# Fitting a minibinder to an acyl dehydratase

The starting design is a helical minibinder of 93 residues, modelled against an acyl dehydratase from Actinomycetes.

Target sequence: MRVFTSPDQLEDAVGADLGASDWLPITQERIDRFADATDDHQWIHVDPERAKAGPFGAPIAHGYLTAALLPALMRQIYRVEARMAVNYGLNKLRFPAPVRVGSSVRAVVRLVEVTKVADAVQVVSTATVEIRGETKPAVVAEVVGRFYL

Starting binder sequence: SKNYSEEELIRIVREKAAKFGESGMGRFAERIVDEELDGKSEAVRIAILRRLIAFLDVELESGDYDEIFFYYPEEVILENLIALAEKDAAAAQ

Co-folded model of the target and the binder:
């Protein structure tokens, strides 16, 4: 895990690969809880019998479930020592490949841009959610955070 | 399904596809029959048709026609269905 304690350290790391998280298994229980939380119970996510007969051969995670894992996965990769950190959103989000139940995913982060904005440091990173054993990622994202150091 | 010939499986696909009318699912099924079987072994072609029939049946039963195309491009759905069929054909060996 990389730890940044100043804006200068962040600026010096622009263009760096910050690393990868641990692998996280995606369980049916996790998918079912996400379905309940978001009111999305489409059979491709929550109906194992139908999903087995469907085009993916197993239930798949919601694309937004895999995106919602980014904060937790990215916290394994790097930290900024700040008074406050704000999830400022995403500039880009894509779902190139589905994540089947029982697959494992991880995040890989590259630091792209650091900008001073008023009393914060804005950090733009690319984040990729990889699927173990697959070449296409589950998520490609450009994540924006603001840190008040 | 039983031991249907490739020709019989194609007929079944077209009959089921017609039940979707002019929807994306019906067009997807017809496109597979017309464009995606060429160049594959007989075992793989039969496996594709069987997988497609199973998918069509689930869609007909669910009543939420075409919603999967809202979440995934046709190319992703097709690629994954063909990959499953290739595994089926290999396992039958």
């Amino acid at each position: 895990m990389r730890v940044f304690t100043s804006p200068d350290q962040l600026e010096d790391a622009v263009g760096a690969d910050l690393g990868a998280s641990d692998w996280l298994p995606i369980t049916q229980e996790r998918i079912d809880r996400f379905a309940d939380a978001t009111d999305d119970h489409q059979w491709i996510h929550v109906d194992p019998e139908r999903a087995k007969a469907g085009p993916f051969g197993a239930p798949i995670a919601h694309g937004y479930l895999t995106a919602a894992l980014l904060p937790a996965l990215m916290r394994q990769i790097y930290r900024v020592e700040a008074r406050m950190a704000v999830n400022y959103g995403l500039n880009k989000l894509r779902f190139p490949a589905p994540v089947r139940v029982g697959s494992s995913v991880r995040a890989v982060v590259r630091l792209v841009e650091v900008t001073k904005v008023a009393d914060a440091v804005q950090v733009v990173s690319t984040a990729t959610v990889e699927i173990r054993g697959e070449t296409k990622p589950a998520v490609v994202a450009e994540v924006v955070g603001r840190f008040y150091l | 399904s039983k031991n249907y010939s490739e020709e019989e499986l194609i007929r079944i696909v077209r009959e089921k596809a017609a039940k979707f009318g002019e929807s994306g699912m019906g067009r997807f099924a017809e496109r597979i029959v017309d464009e995606e079987l060429d160049g594959k072994s007989e075992a793989v072609r039969i496996a594709i048709l069987r997988r497609l029939i199973a998918f069509l049946d689930v869609e007909l039963e669910s009543g939420d026609y075409d919603e999967i195309f809202f979440y995934y491009p046709e190319e992703v759905i097709l690629e994954n269905l063909i990959a499953l069929a290739e595994k089926d054909a290999a396992a039958a060996q």

The binder's helix 3 lies against target Trp43 and Arg50, helix 4 meets target Gln42 and Ile44, and helix 5 covers the target loop from Pro55 to Gly57. Every structure and binding effect described here is inferred by computation, not observed in an experiment.

Each candidate edits the best design so far and is compared with it. Edits are always to the binder, and carry forward only when the candidate comes out ahead.

## Helix 5 and the target's loops

The first candidate changes asparagine 80 to aspartate. Asn80 rests on target Phe56 and hydrogen-bonds to target Arg100. Computed binding goes down sharply, and no reliable bound arrangement emerges. A carboxylate might seem ideal beside arginine, but partly burying a charge against Phe56 probably costs more than it returns.

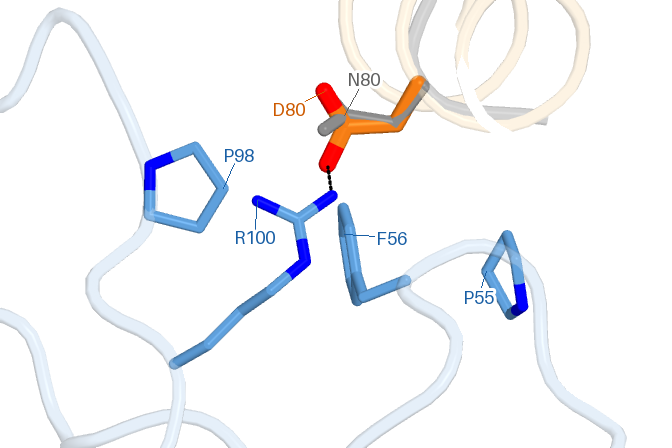
Asparagine 80 to aspartate near target Phe56 and Arg100, with the old side chain gray, the new one orange and target residues blue. The close-ups each come from a single predicted structure, whose polar contacts are dashed; the discussion ignores those that don't recur across predictions.

Next come alanine 54 to valine, glutamate 79 to tyrosine and leucine 84 to methionine. Ala54 grazes target Ala53, Glu79 forms a salt bridge with target Lys136, and Leu84 covers target Pro55, Phe56 and Gly57. This candidate is inferior by the score. Val54 settles against Ala53, but Tyr79 finds no lasting partner and Met84 lets go of Pro55. Either loss could contribute.

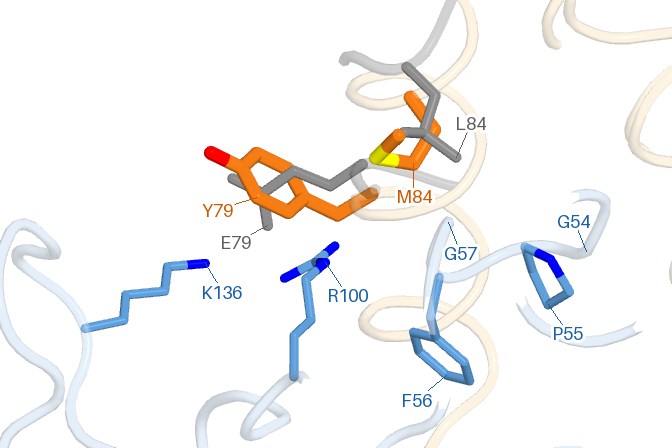
Leucine 84 to methionine and glutamate 79 to tyrosine, with target Pro55, Phe56, Gly57 and Lys136.

## Along helices 3 and 4

In helix 4, Tyr71 leans on target Gln42. Changing tyrosine 71 to histidine leaves computed binding about level. His71 hydrogen-bonds to Gln42, apparently an even trade for the earlier packing.

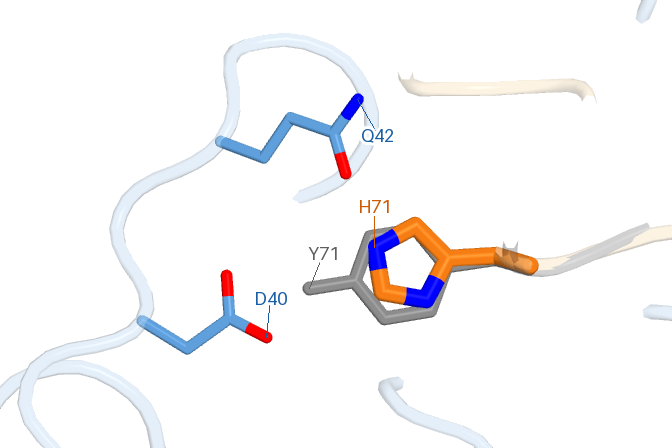
Tyrosine 71 to histidine beside target Asp40 and Gln42.

Alanine 54 to serine adds a hydroxyl where helix 3 brushes target Ala53. The edit is expected to hurt badly, and the model cannot place the binder with confidence. Serine is more polar and less favorable in a helix, but so slight an original contact does not explain so large an effect.

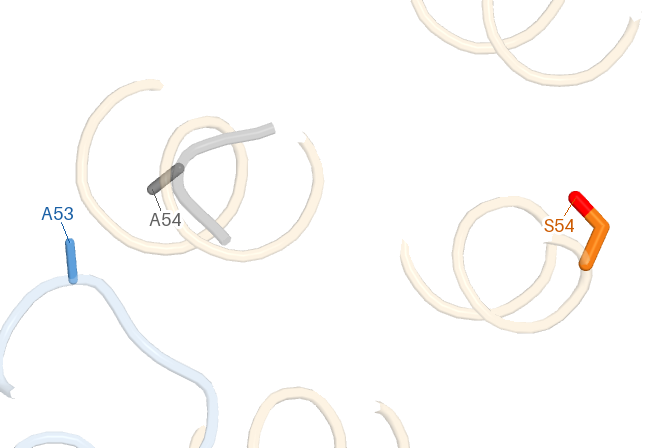
Alanine 54 to serine near target Ala53, laid onto the earlier design's pose.

Another candidate pairs glutamate 67 to lysine with tyrosine 72 to histidine. Glu67 touches target Gln42, while Tyr72, in the loop after helix 4, lies against target Phe56, Ile60 and Pro98. The score hardly distinguishes it from the best design so far. Lys67 still meets Gln42, and His72 keeps Phe56 while exchanging the others for target Ile44. The site may accept different rings, or the edits may offset each other.

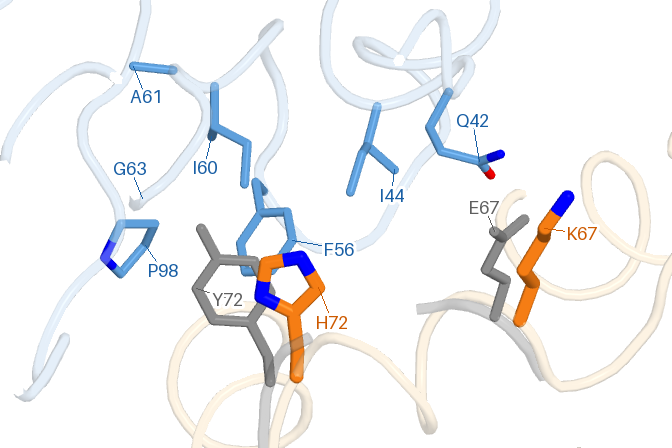
Tyrosine 72 to histidine and glutamate 67 to lysine, with target Gln42, Ile44, Phe56, Ile60 and Pro98.

Valine 58 to phenylalanine arrives with valine 76 to isoleucine and leucine 84 to alanine. Val58 sits on target Trp43 and Arg50, Val76 skims target Pro96 and Pro98, and Leu84 covers the Pro55 loop. Computed binding is essentially unchanged. Phe58 extends to target Ala53 and Ile76 reaches target Lys136, while Ala84 only grazes target Gly57. Added packing may compensate for what the smaller residue gives up.

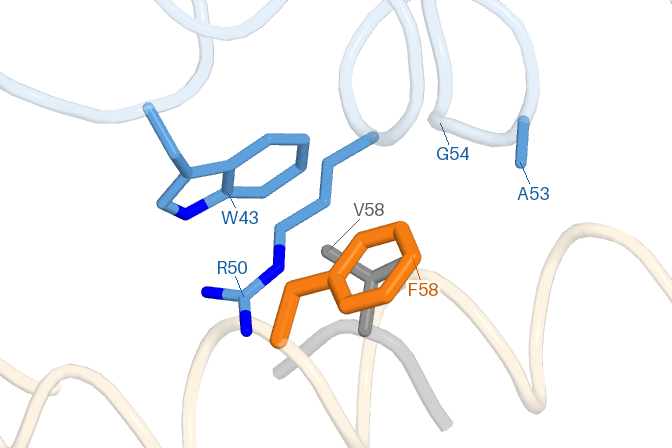
Valine 58 to phenylalanine beside target Trp43, Arg50 and Ala53.

Tyrosine 71 to threonine replaces the ring resting on target Gln42 with a short, branched side chain. Computed binding goes up, and this becomes the best design so far. Thr71 hydrogen-bonds to Gln42 and also contacts target Ile44, while binder Tyr72 shifts from target Phe56 to Phe95 and Ala97. Histidine also bonded to Gln42 without a gain, so the benefit probably comes from threonine's compact shape and the packing it permits.

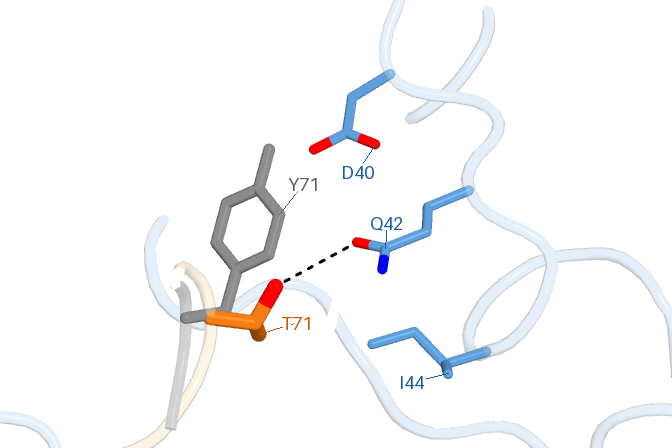
Tyrosine 71 to threonine with target Asp40, Gln42 and Ile44.

## Around target Pro55 and Arg50

With Thr71 in place, the next candidate combines isoleucine 77 to leucine and asparagine 80 to glutamate. Ile77 touches target Pro55, and Asn80 contacts target Phe56 and Arg100. The result is far inferior by the score, with no dependable binding position. The edits cannot be separated, but the echo of aspartate suggests that position 80 dislikes negative charge.

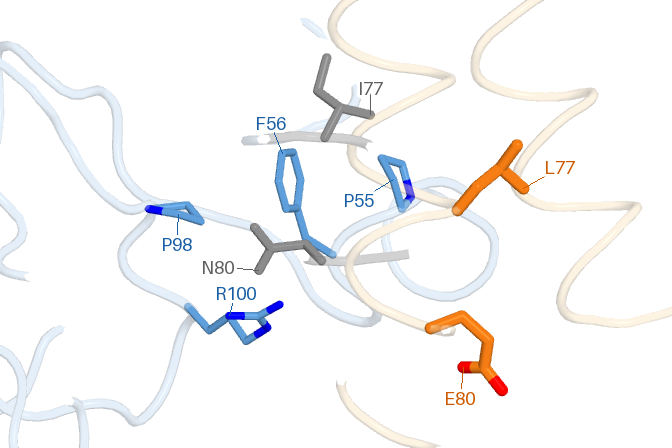
Asparagine 80 to glutamate and isoleucine 77 to leucine, laid onto the earlier pose near target Pro55, Phe56 and Arg100.

Valine 58 to serine, serine 62 to proline and glutamate 67 to glutamine are made together. Val58 packs against target Trp43 and Arg50, whereas Ser62 and Glu67 only brush target Trp43 and Gln42, respectively. Computed binding falls steeply. Gln67 rests on Gln42, but Ser58 abandons both partners, Pro62 has no stable contact, and binder Arg51 loses its hydrogen bond to the backbone of target Lys52. Lost nonpolar surface and a proline distorting helix 3 are both plausible causes.

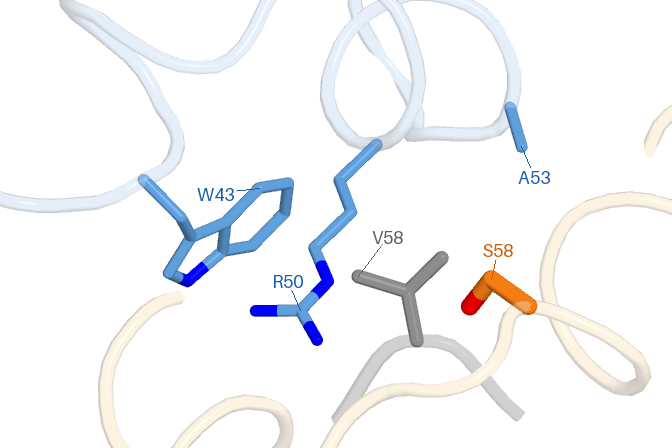
Valine 58 to serine with target Trp43, Arg50 and Ala53.

Leucine 84 to phenylalanine enlarges the side chain over target Pro55, Phe56 and Gly57. This edit is expected to hurt a great deal. Phe84 reaches target Arg100 but leaves Pro55, and binder Thr71 loses target Gln42 and Ile44. The rigid ring probably shifts the whole binder, disturbing distant contacts.

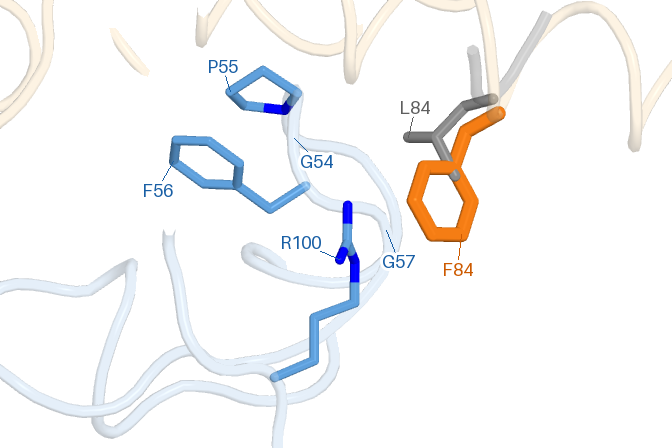
Leucine 84 to phenylalanine with target Pro55, Phe56, Gly57 and Arg100.

The following candidate carries alanine 54 to arginine, phenylalanine 55 to glutamate and glutamate 67 to aspartate. Binder Phe55 nestles against target Trp43 and Pro55, while Ala54 and Glu67 lightly touch target Ala53 and Gln42. Computed binding drops heavily, leaving no trustworthy model of the complex. Putting a charge between nonpolar rings is a likely cause, although serine has already shown position 54 to be sensitive.

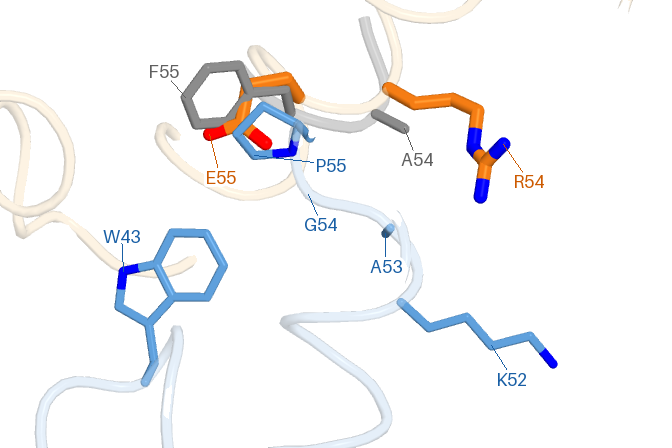
Phenylalanine 55 to glutamate and alanine 54 to arginine near target Trp43, Ala53 and Pro55.

Glutamate 61 to glutamine neutralizes a helix 3 residue that, in the best design so far, only skims target Arg50. The edit is expected to make little difference. Gln61 is just as loosely engaged, suggesting that the charge contributes little in this arrangement.

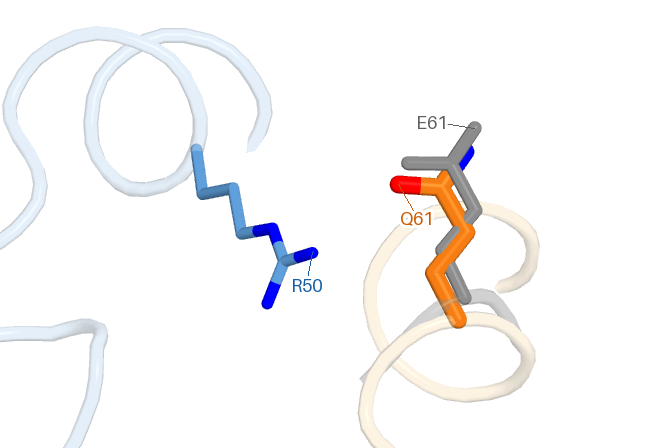
Glutamate 61 to glutamine beside target Arg50.

In helix 5, valine 76 to phenylalanine accompanies isoleucine 77 to methionine. Val76 is at the fringe of target Pro96 and Pro98, and Ile77 lies on target Pro55. By the score, the pair is inferior. Phe76 contacts target Phe56, Ala97 and Pro98, and Met77 keeps Pro55, yet binder Thr71 loses target Ile44 and binder Tyr72 loses target Phe95. The new ring may displace its neighbors.

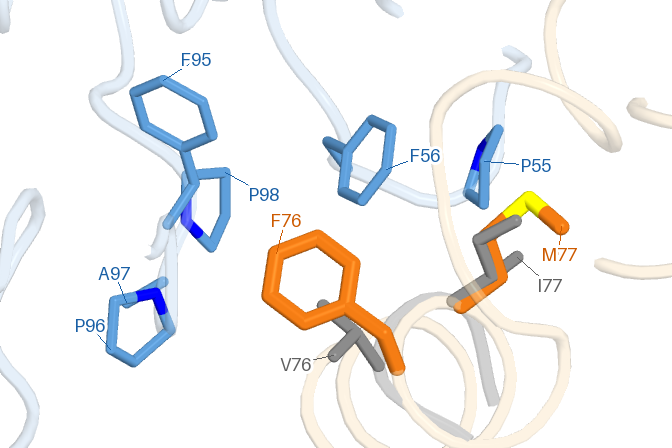
Valine 76 to phenylalanine and isoleucine 77 to methionine, with target Pro55, Phe56, Ala97 and Pro98.

Alanine 54 to valine returns, now with glutamate 61 to leucine and leucine 84 to isoleucine. Ala54 and Glu61 graze target Ala53 and Arg50, and Leu84 spans the Pro55 loop. Computed binding goes down. Val54 presses on Ala53 and Leu61 stays marginal, but Ile84 retains only target Gly57, and binder Thr71 loses its partners. Isoleucine's shape may fit the loop less well, though Val54 also appeared in an earlier setback.

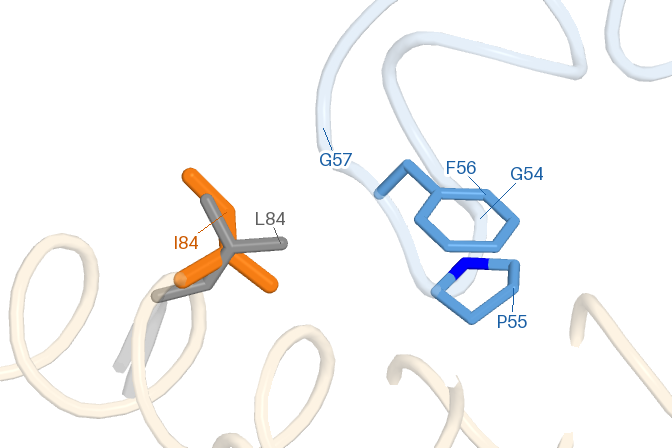
Leucine 84 to isoleucine over target Pro55, Phe56 and Gly57.

## The edge at target Trp43 and Gln42

Serine 62 to valine is paired with phenylalanine 70 to glutamate. Ser62 just reaches target Trp43, and Phe70, in helix 4, has no regular target contact. The candidate is superior by the score, and both edits carry forward. Val62 packs against target Trp43 and Arg50, a plausible source of the gain, though an indirect effect of Glu70, which stays clear of the target, cannot be excluded. The gain comes despite binder Thr71 and Tyr72 slipping off target Ile44 and Phe95, and binder Glu67 now lying near the like-charged target Asp40.

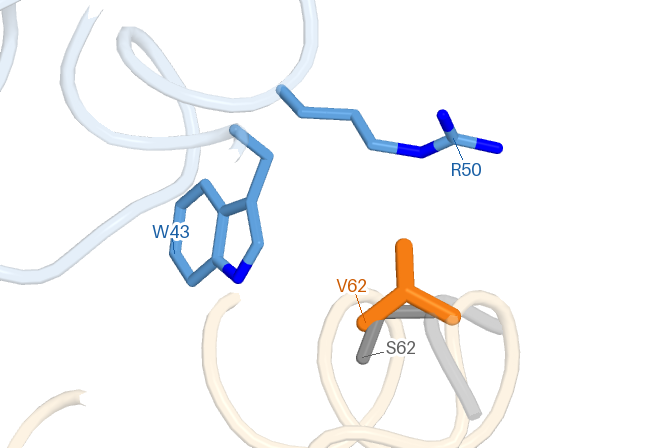
Serine 62 to valine with target Trp43 and Arg50.

Alanine 18 to glutamate and glycine 26 to arginine, in helices 1 and 2 away from the interface, join glutamate 67 to lysine. Glu67 rests on target Gln42, close to target Asp40. Computed binding rises, making this the best design so far. Lys67 keeps Gln42 and removes the like-charge pairing, which may explain the gain. However, Lys67 brought no net benefit in an earlier combination, and Glu18 and Arg26, though they make no steady target contact, could help by stabilizing the fold.

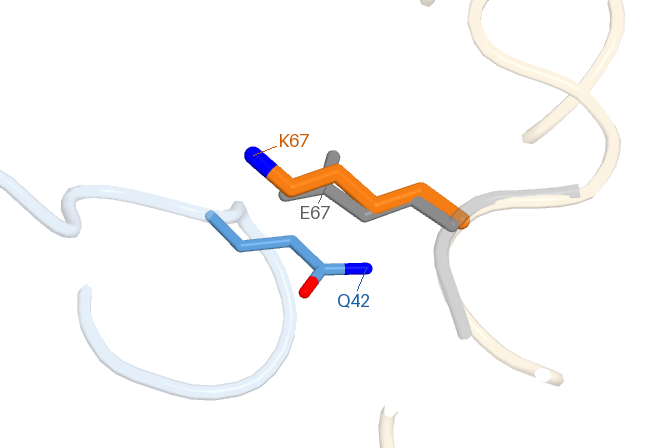
Glutamate 67 to lysine beside target Gln42.

Alanine 43 to leucine, glutamate 59 to methionine and leucine 78 to alanine come next. Of these binder residues, only Glu59 consistently touches the target, at Trp43. Computed binding holds roughly steady, so the edits are not kept. Met59 lies on Trp43 as well, suggesting that either long side chain serves, and the other positions remain out of contact.

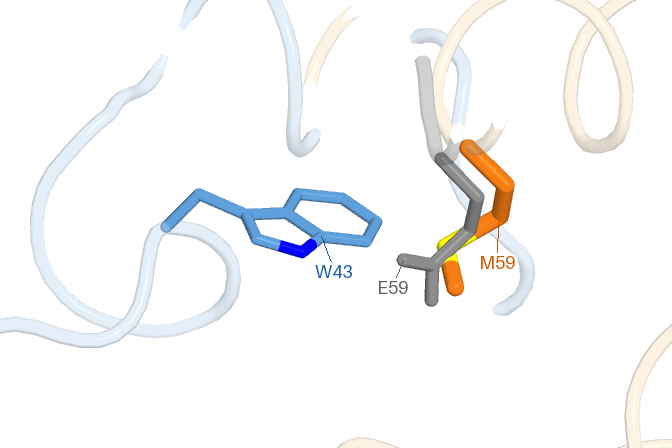
Glutamate 59 to methionine beside target Trp43.

## The interface as a whole

The best design overall carries Glu18, Arg26, Val62, Lys67, Glu70 and Thr71. It is far superior to the start by the score, and its interface is confidently predicted. In this model, binder Thr71 and Tyr72 again reach target Ile44 and Phe95.

Final binder sequence: SKNYSEEELIRIVREKAEKFGESGMRRFAERIVDEELDGKSEAVRIAILRRLIAFLDVELEVGDYDKIFETYPEEVILENLIALAEKDAAAAQ

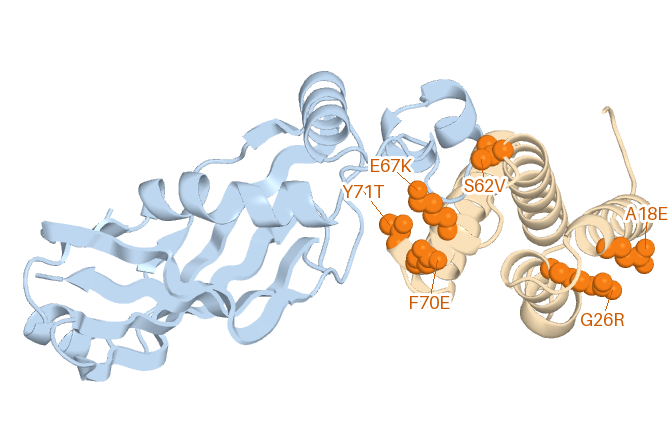
The final complex, with the target pale blue, the binder pale orange and side chains that differ from the start as orange spheres.

The predictions favor nonpolar cover for target Trp43 and the stem of Arg50, supplied by binder Phe55, Val58 and Val62. Over the target's Pro55 loop, they favor the aliphatic binder residues Ile68, Ile77, Leu81 and Leu84, with Leu81 also forming a backbone hydrogen bond. Binder position 71 does best with compact threonine, which bonds to target Gln42 while touching Ile44, and position 80 with neutral asparagine between target Phe56 and Arg100.

Around this core, the favored design sets binder Tyr72 against target Ile60 and the Phe95 to Pro98 loop, Arg51 on the backbone of target Lys52, and Glu79 opposite target Lys136. Binder Glu61 pairs with target Arg50, though its charge looked dispensable earlier.

The predictions argue against acids at binder position 80, a bulky ring at 84 and replacing the small alanine at 54. More tentatively, because these edits came in groups, they discourage polar residues at 55 and 58, proline at 62 and negative charge near target Asp40.